# Mutating a nanobody against uroporphyrinogen decarboxylase

The target is uroporphyrinogen decarboxylase from Methanosarcinales, or possibly one domain of it: MKEHRKEYRKHVGNSFEREIPLIAGMEGPLTLFTHLVEVKNCLIWGIKKPDYFNVFMDICTEICIEYANSLFDHGVDALCIPDGGLTGSRMMPSSTLENSIKPFYKRLCKKVKGPKILHICGDIESSLKTLSECGFDAISIEEKVSIRAAKDAIGDRARLIGNVSPSKTLLFGTPDAVKAEAKKCLLGGVDILAPGCGIAPWTPLANIKALLDARNEWYDEKN

The starting binder is a nanobody: QVQLVESGGGLVQAGGSLRLSCTASGYSVSRLAFAWYRQAPGKERELVAAIRTSGKTTYADSVKGRFTISRDNTKNTVSLQMDSLKPEDTAVYYCNARKLIFDILGYERFWGQGTQVTVSS

The site has several neighboring patches. The target's Phe16 offers an aromatic ring, while Pro21, Ile23, Pro115 and Ile117 supply a nonpolar surface for the nanobody's CDR3 loop. CDR2 meets the target helix carrying Phe72 and Asp73, and the target's Asp77, Asp137 and Arg159 provide charged partners.

All structures and changes in binding described here are computed predictions, with no measurement to confirm them. Residues are numbered sequentially along each chain, not by an antibody scheme. Each candidate is made from and compared with the baseline, the best design so far.

1. What happens on changing tyrosine 107 to phenylalanine in CDR3? Result: the mutation is favored by the calculation and enters the baseline. Tyr107 lies along the target's Arg18 to Pro21 and hydrogen-bonds to its Asp77. Phenylalanine gives up that bond and contact with target Ile20 but keeps the other packing. Perhaps the hydroxyl's bond does not repay the cost of removing it from water.

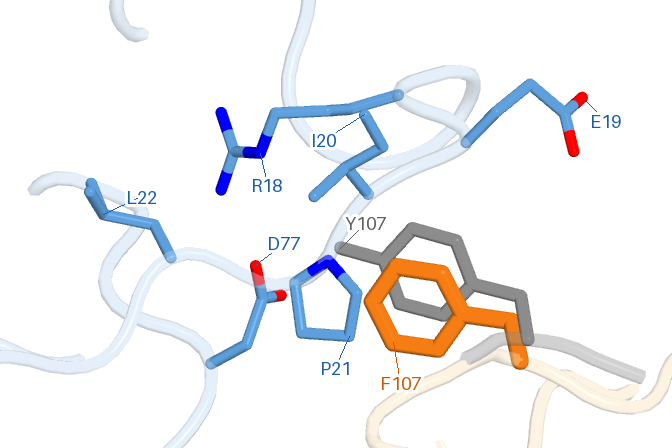
Tyrosine 107 (gray) to phenylalanine (orange), with target residues Arg18 to Leu22 and Asp77 in blue. In every panel, a dashed line is a polar contact in that particular model; only those that persist from model to model count as bonds in the text.

2. What about two CDR1 mutations, arginine 31 to lysine and alanine 33 to isoleucine? Result: the calculation strongly disfavors the pair. In the baseline, Arg31 forms a salt bridge with target Asp137, and Ala33 touches target Phe16. The candidate has no reliably predicted placement. A weaker salt bridge or crowding at the ring could be responsible, but the effects cannot be separated.

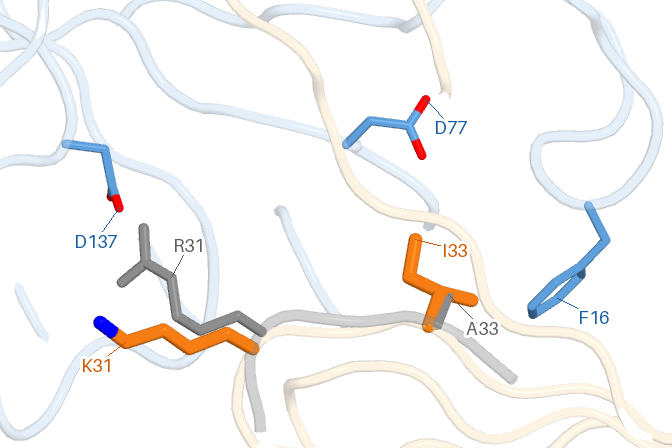
Arginine 31 to lysine and alanine 33 to isoleucine, with target Phe16, Asp77 and Asp137.

3. How does phenylalanine 107 to histidine fare? Result: it is strongly disfavored, and Phe107 stays. The phenyl ring rests on the target's Arg18, Glu19, Pro21 and Asp77, whereas histidine yields no dependable complex. A smaller, more polar ring may be a poor partner for proline and the carbon portions of those charged residues.

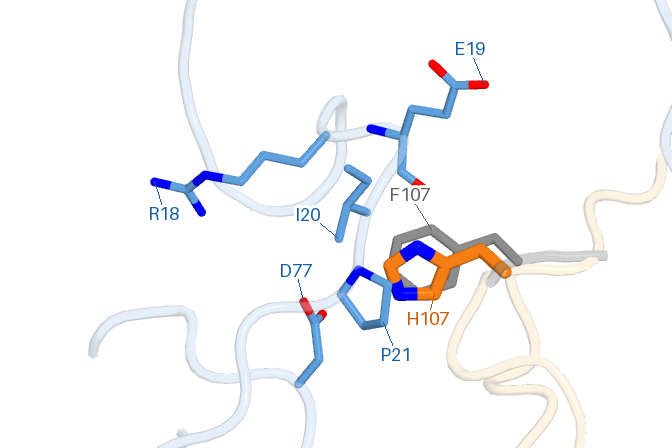
Phenylalanine 107 to histidine, beside target Arg18 to Pro21 and Asp77.

4. What does leucine 100 to phenylalanine do in CDR3? Result: the calculation has no clear preference, so the baseline stands. Both side chains touch the target's Pro21 and Pro115. The ring also reaches target Ala78, with no evident benefit.

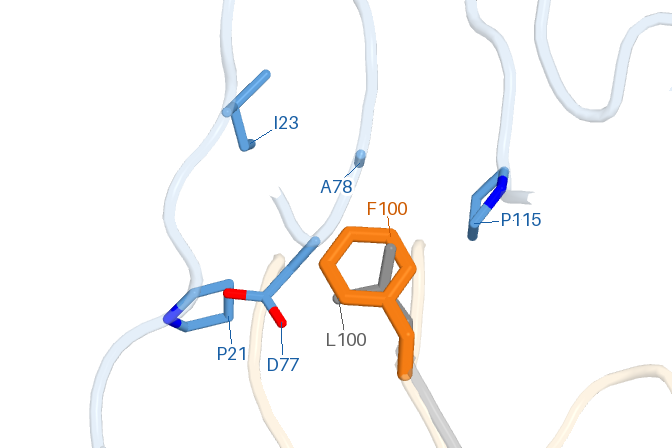
Leucine 100 to phenylalanine, with target Pro21, Ala78 and Pro115.

5. And arginine 98 to lysine, in the same loop? Result: the candidate comes out about level and is not adopted. Lysine preserves packing on target Phe16 and hydrogen bonds to the target backbone at Ser15 and Phe16. The salt bridge to target Asp77 disappears, while the binder's Phe107 picks up target Ile20. That bridge seems dispensable in this setting.

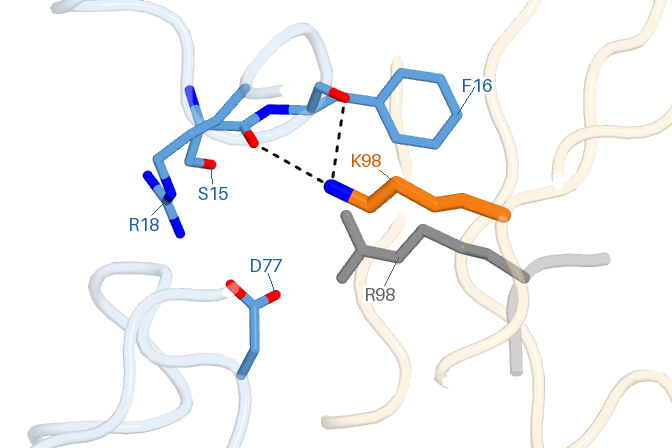
Arginine 98 to lysine, with target Ser15, Phe16, Arg18 and Asp77.

6. What follows from serine 54 to threonine in CDR2? Result: it is neither favored nor disfavored, and serine stays. Either residue touches target Phe72 and hydrogen-bonds to target Asp73. A backbone hydrogen bond with target Lys113 gives way to packing, apparently an even trade.

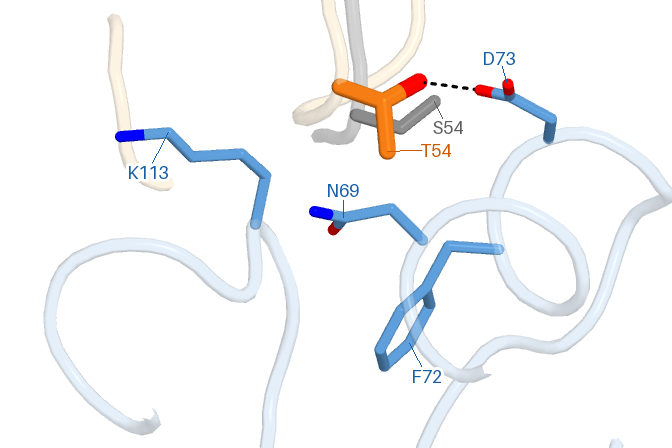
Serine 54 to threonine, with target Asn69, Phe72, Asp73 and Lys113.

7. What if threonine 53 to tyrosine accompanies serine 54 to threonine? Result: the calculation favors the pair, and both are carried forward. Thr53 hydrogen-bonds to the backbone of target Lys113, whereas Tyr53 spreads over the target's Phe72, Lys113, Gly114 and Pro115. Thr54 keeps the bond to target Asp73 and packs against it and Asn69, and the binder's Arg52 also meets Asp73. Since Thr54 alone changes little, the broad tyrosine ring probably supplies the gain.

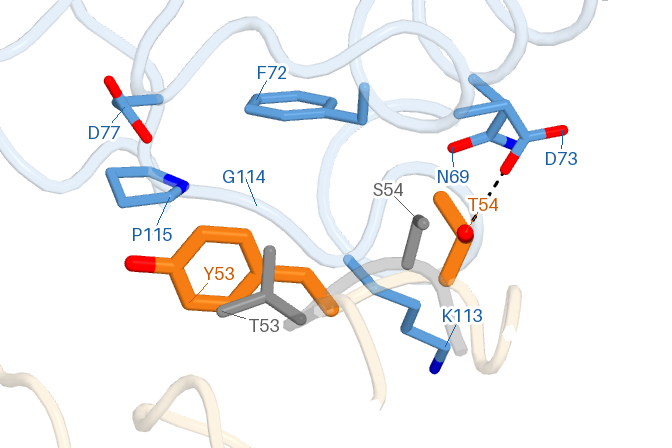
Threonine 53 to tyrosine and serine 54 to threonine, with target Phe72, Asp73 and Lys113 to Pro115.

8. How does phenylalanine 107 to asparagine compare? Result: the calculation comes down heavily against it, leaving the baseline unchanged. Phe107 covers the target's Arg18, Glu19, Pro21 and Asp77, but the asparagine candidate cannot be placed with confidence. As with histidine, the likely problem is the loss of a large nonpolar face.

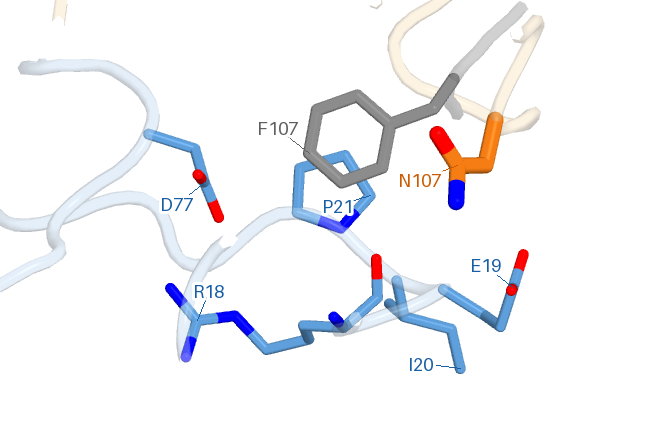
Phenylalanine 107 to asparagine, overlaid on the earlier design's pose, with target Arg18 to Pro21 and Asp77.

9. What does leucine 100 to phenylalanine do on the present baseline? Result: this time it is favored and is kept. Leucine touches the target's Pro21 and Pro115, and phenylalanine its Ile23, Asp77, Ala78 and Pro115. The binder's Arg98 moves a hydrogen bond from the backbone of target Ser15 to that of Arg18, approaching a like charge. Its Phe102 trades target Ile192 for Arg159, and its Tyr37 loses a hydrogen bond to target Glu17. Only positions 53 and 54 differ from candidate 4, so the altered CDR2 may let the ring settle differently.

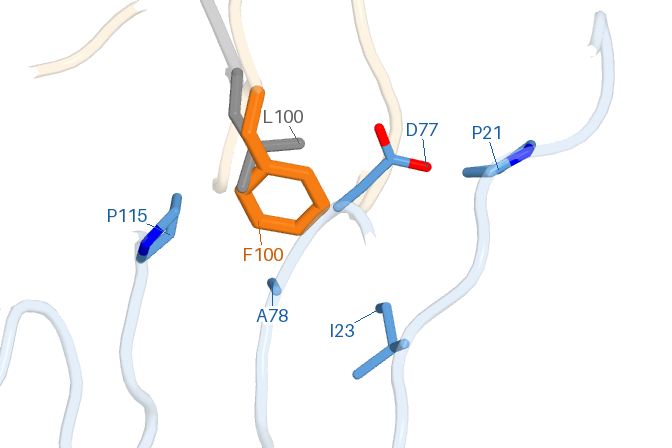
Leucine 100 to phenylalanine, with target Pro21, Ile23, Asp77, Ala78 and Pro115.

10. What about leucine 105 to phenylalanine, also in CDR3? Result: the mutation is disfavored by the calculation and dropped. Leu105 sits against the target's Ile23 and Ile192, and the ring adds Ile117. Contacts also shift at the binder's Arg98, Phe100 and Phe107, suggesting that the extra bulk disturbs the loop's fit.

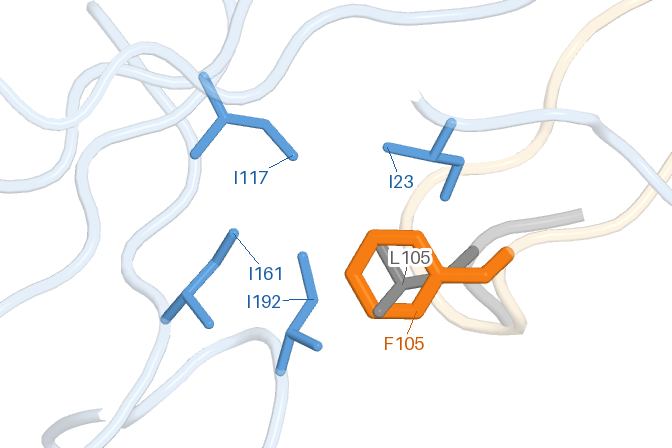
Leucine 105 to phenylalanine, among target Ile23, Ile117, Ile161 and Ile192.

11. How does aspartate 103 to glutamate fare? Result: the prediction is essentially unchanged, and Asp103 remains. Both acids form a salt bridge from CDR3 to target Arg159, which appears to accommodate either length.

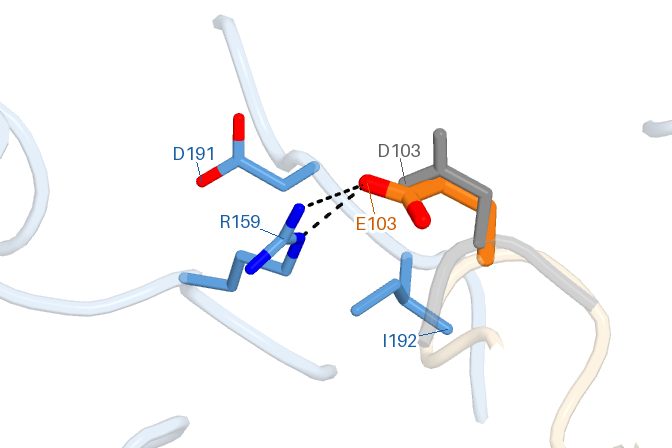
Aspartate 103 to glutamate, with target Arg159, Asp191 and Ile192.

12. What comes of combining phenylalanine 102 to isoleucine with phenylalanine 107 to asparagine? Result: this candidate is strongly disfavored and set aside. In the baseline, Phe102 contacts the target's Pro115, Ile117, Asp137, Ala138 and Arg159, and Phe107 lies on target Glu19 to Pro21. No trustworthy arrangement emerges for the double mutant. Asn107 alone is very damaging in candidate 8, so Ile102 cannot be judged.

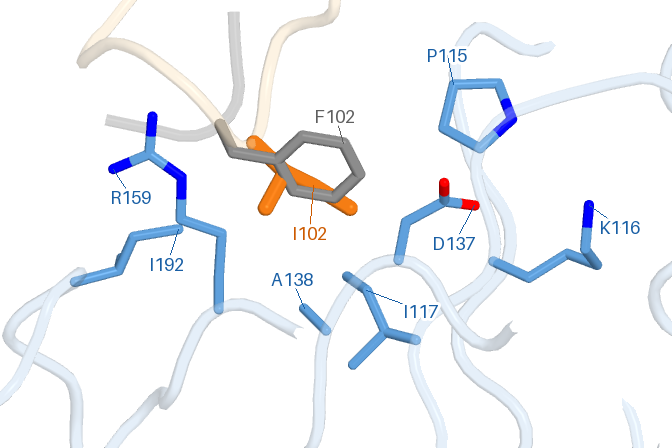
Phenylalanine 102 to isoleucine, with target Pro115, Ile117, Asp137, Ala138 and Arg159.

13. What is the effect of alanine 33 to valine? Result: the calculation rates the two about equally, so alanine stays. Valine still touches target Phe16, but the binder's Ala35 and Tyr37 lose that ring, and its Leu47 leaves target Glu17. New hydrogen bonds from the binder's Arg98 and Arg109 to the target backbone may compensate.

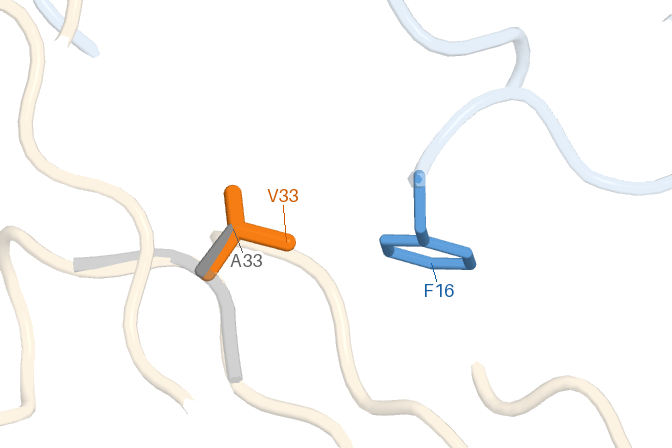
Alanine 33 to valine, beside target Phe16.

14. What happens on returning threonine 54 to serine? Result: it is roughly a tie, and the baseline keeps Thr54. Serine retains contact with target Asn69 and the hydrogen bond to target Asp73, though not the packing on it. Elsewhere, bonds to the target backbone are gained and some packing on its Phe16 and Glu17 is lost. The tie supports Tyr53 as the source of candidate 7's gain.

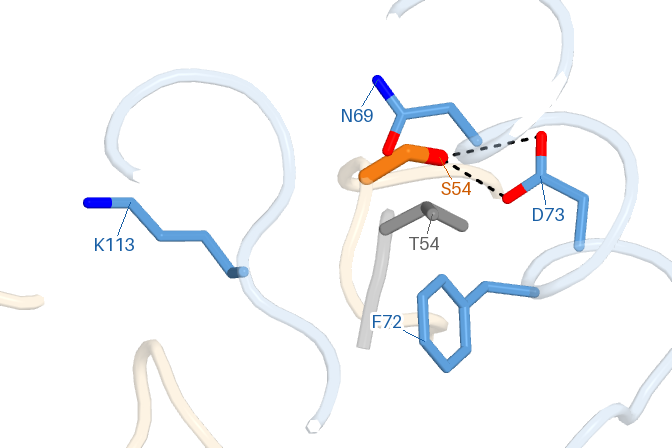
Threonine 54 to serine, with target Asn69, Phe72, Asp73 and Lys113.

15. How does arginine 31 to glutamate turn out? Result: the calculation strongly disfavors it, and Arg31 is retained. The salt bridge to target Asp137 vanishes, and glutamate finds no lasting contact. Repulsion between the two acids is a plausible cause.

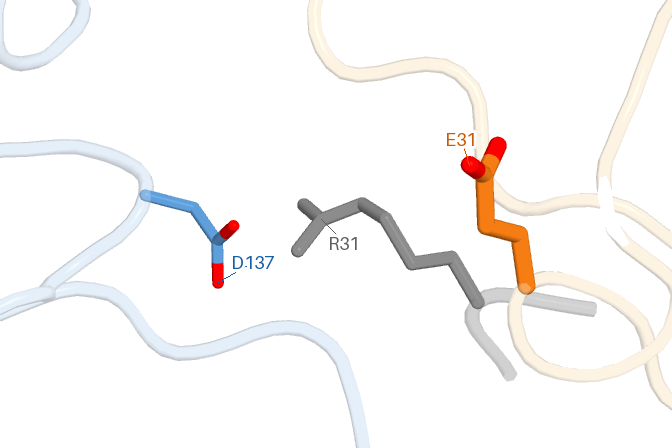
Arginine 31 to glutamate, with target Asp137.

16. What about arginine 109 to glutamine in CDR3? Result: it is disfavored by a wide margin and is not kept. Arginine hydrogen-bonds to the backbone of target Phe16, while glutamine makes no consistent contact. The binder's Arg98 also loses its salt bridge to target Asp77. Extra packing by the CDR3 phenylalanines apparently cannot replace arginine's reach and charge.

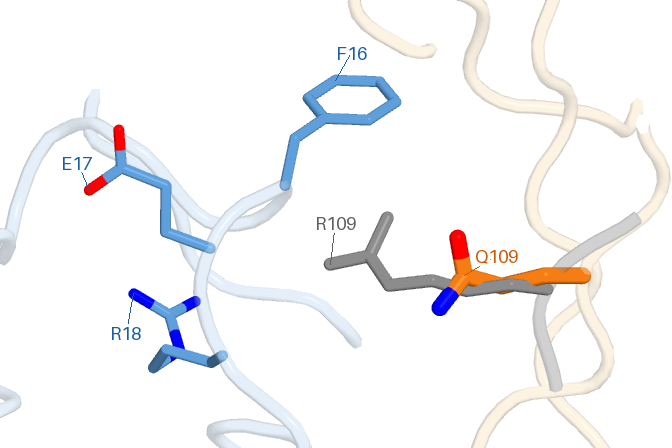
Arginine 109 to glutamine, with target Phe16, Glu17 and Arg18.

The best design overall is candidate 9, which carries Tyr53, Thr54, Phe100 and Phe107. It has a confidently predicted interface, and the calculation strongly favors it over the start.

Its sequence is: QVQLVESGGGLVQAGGSLRLSCTASGYSVSRLAFAWYRQAPGKERELVAAIRYTGKTTYADSVKGRFTISRDNTKNTVSLQMDSLKPEDTAVYYCNARKFIFDILGFERFWGQGTQVTVSS

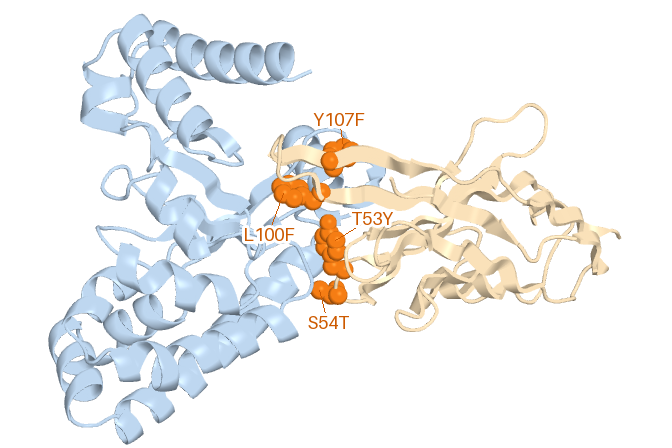
The whole final complex, with the target pale blue, the binder pale orange and side chains that differ from the start as orange spheres.

So what does this target want? The predictions favor aromatic rings at three binder positions: tyrosine at 53 over the target's Phe72 and Lys113 to Pro115, phenylalanine at 107 against its Glu19 to Pro21, and phenylalanine at 100 near its Ile23 and Ala78. The last helps only with the altered CDR2. The binder's Phe102 and Leu105 extend the nonpolar contact, while its Ala33, Ala35, Tyr37 and Ala50 surround target Phe16.

Among polar binder residues, the predictions favor keeping Arg31 opposite target Asp137 and Arg109 within reach of the target backbone. They tolerate serine or threonine at 54, arginine or lysine at 98, and either acid at 103. They argue against histidine or asparagine at 107, glutamate at 31, glutamine at 109, phenylalanine at 105, and Lys31 combined with Ile33.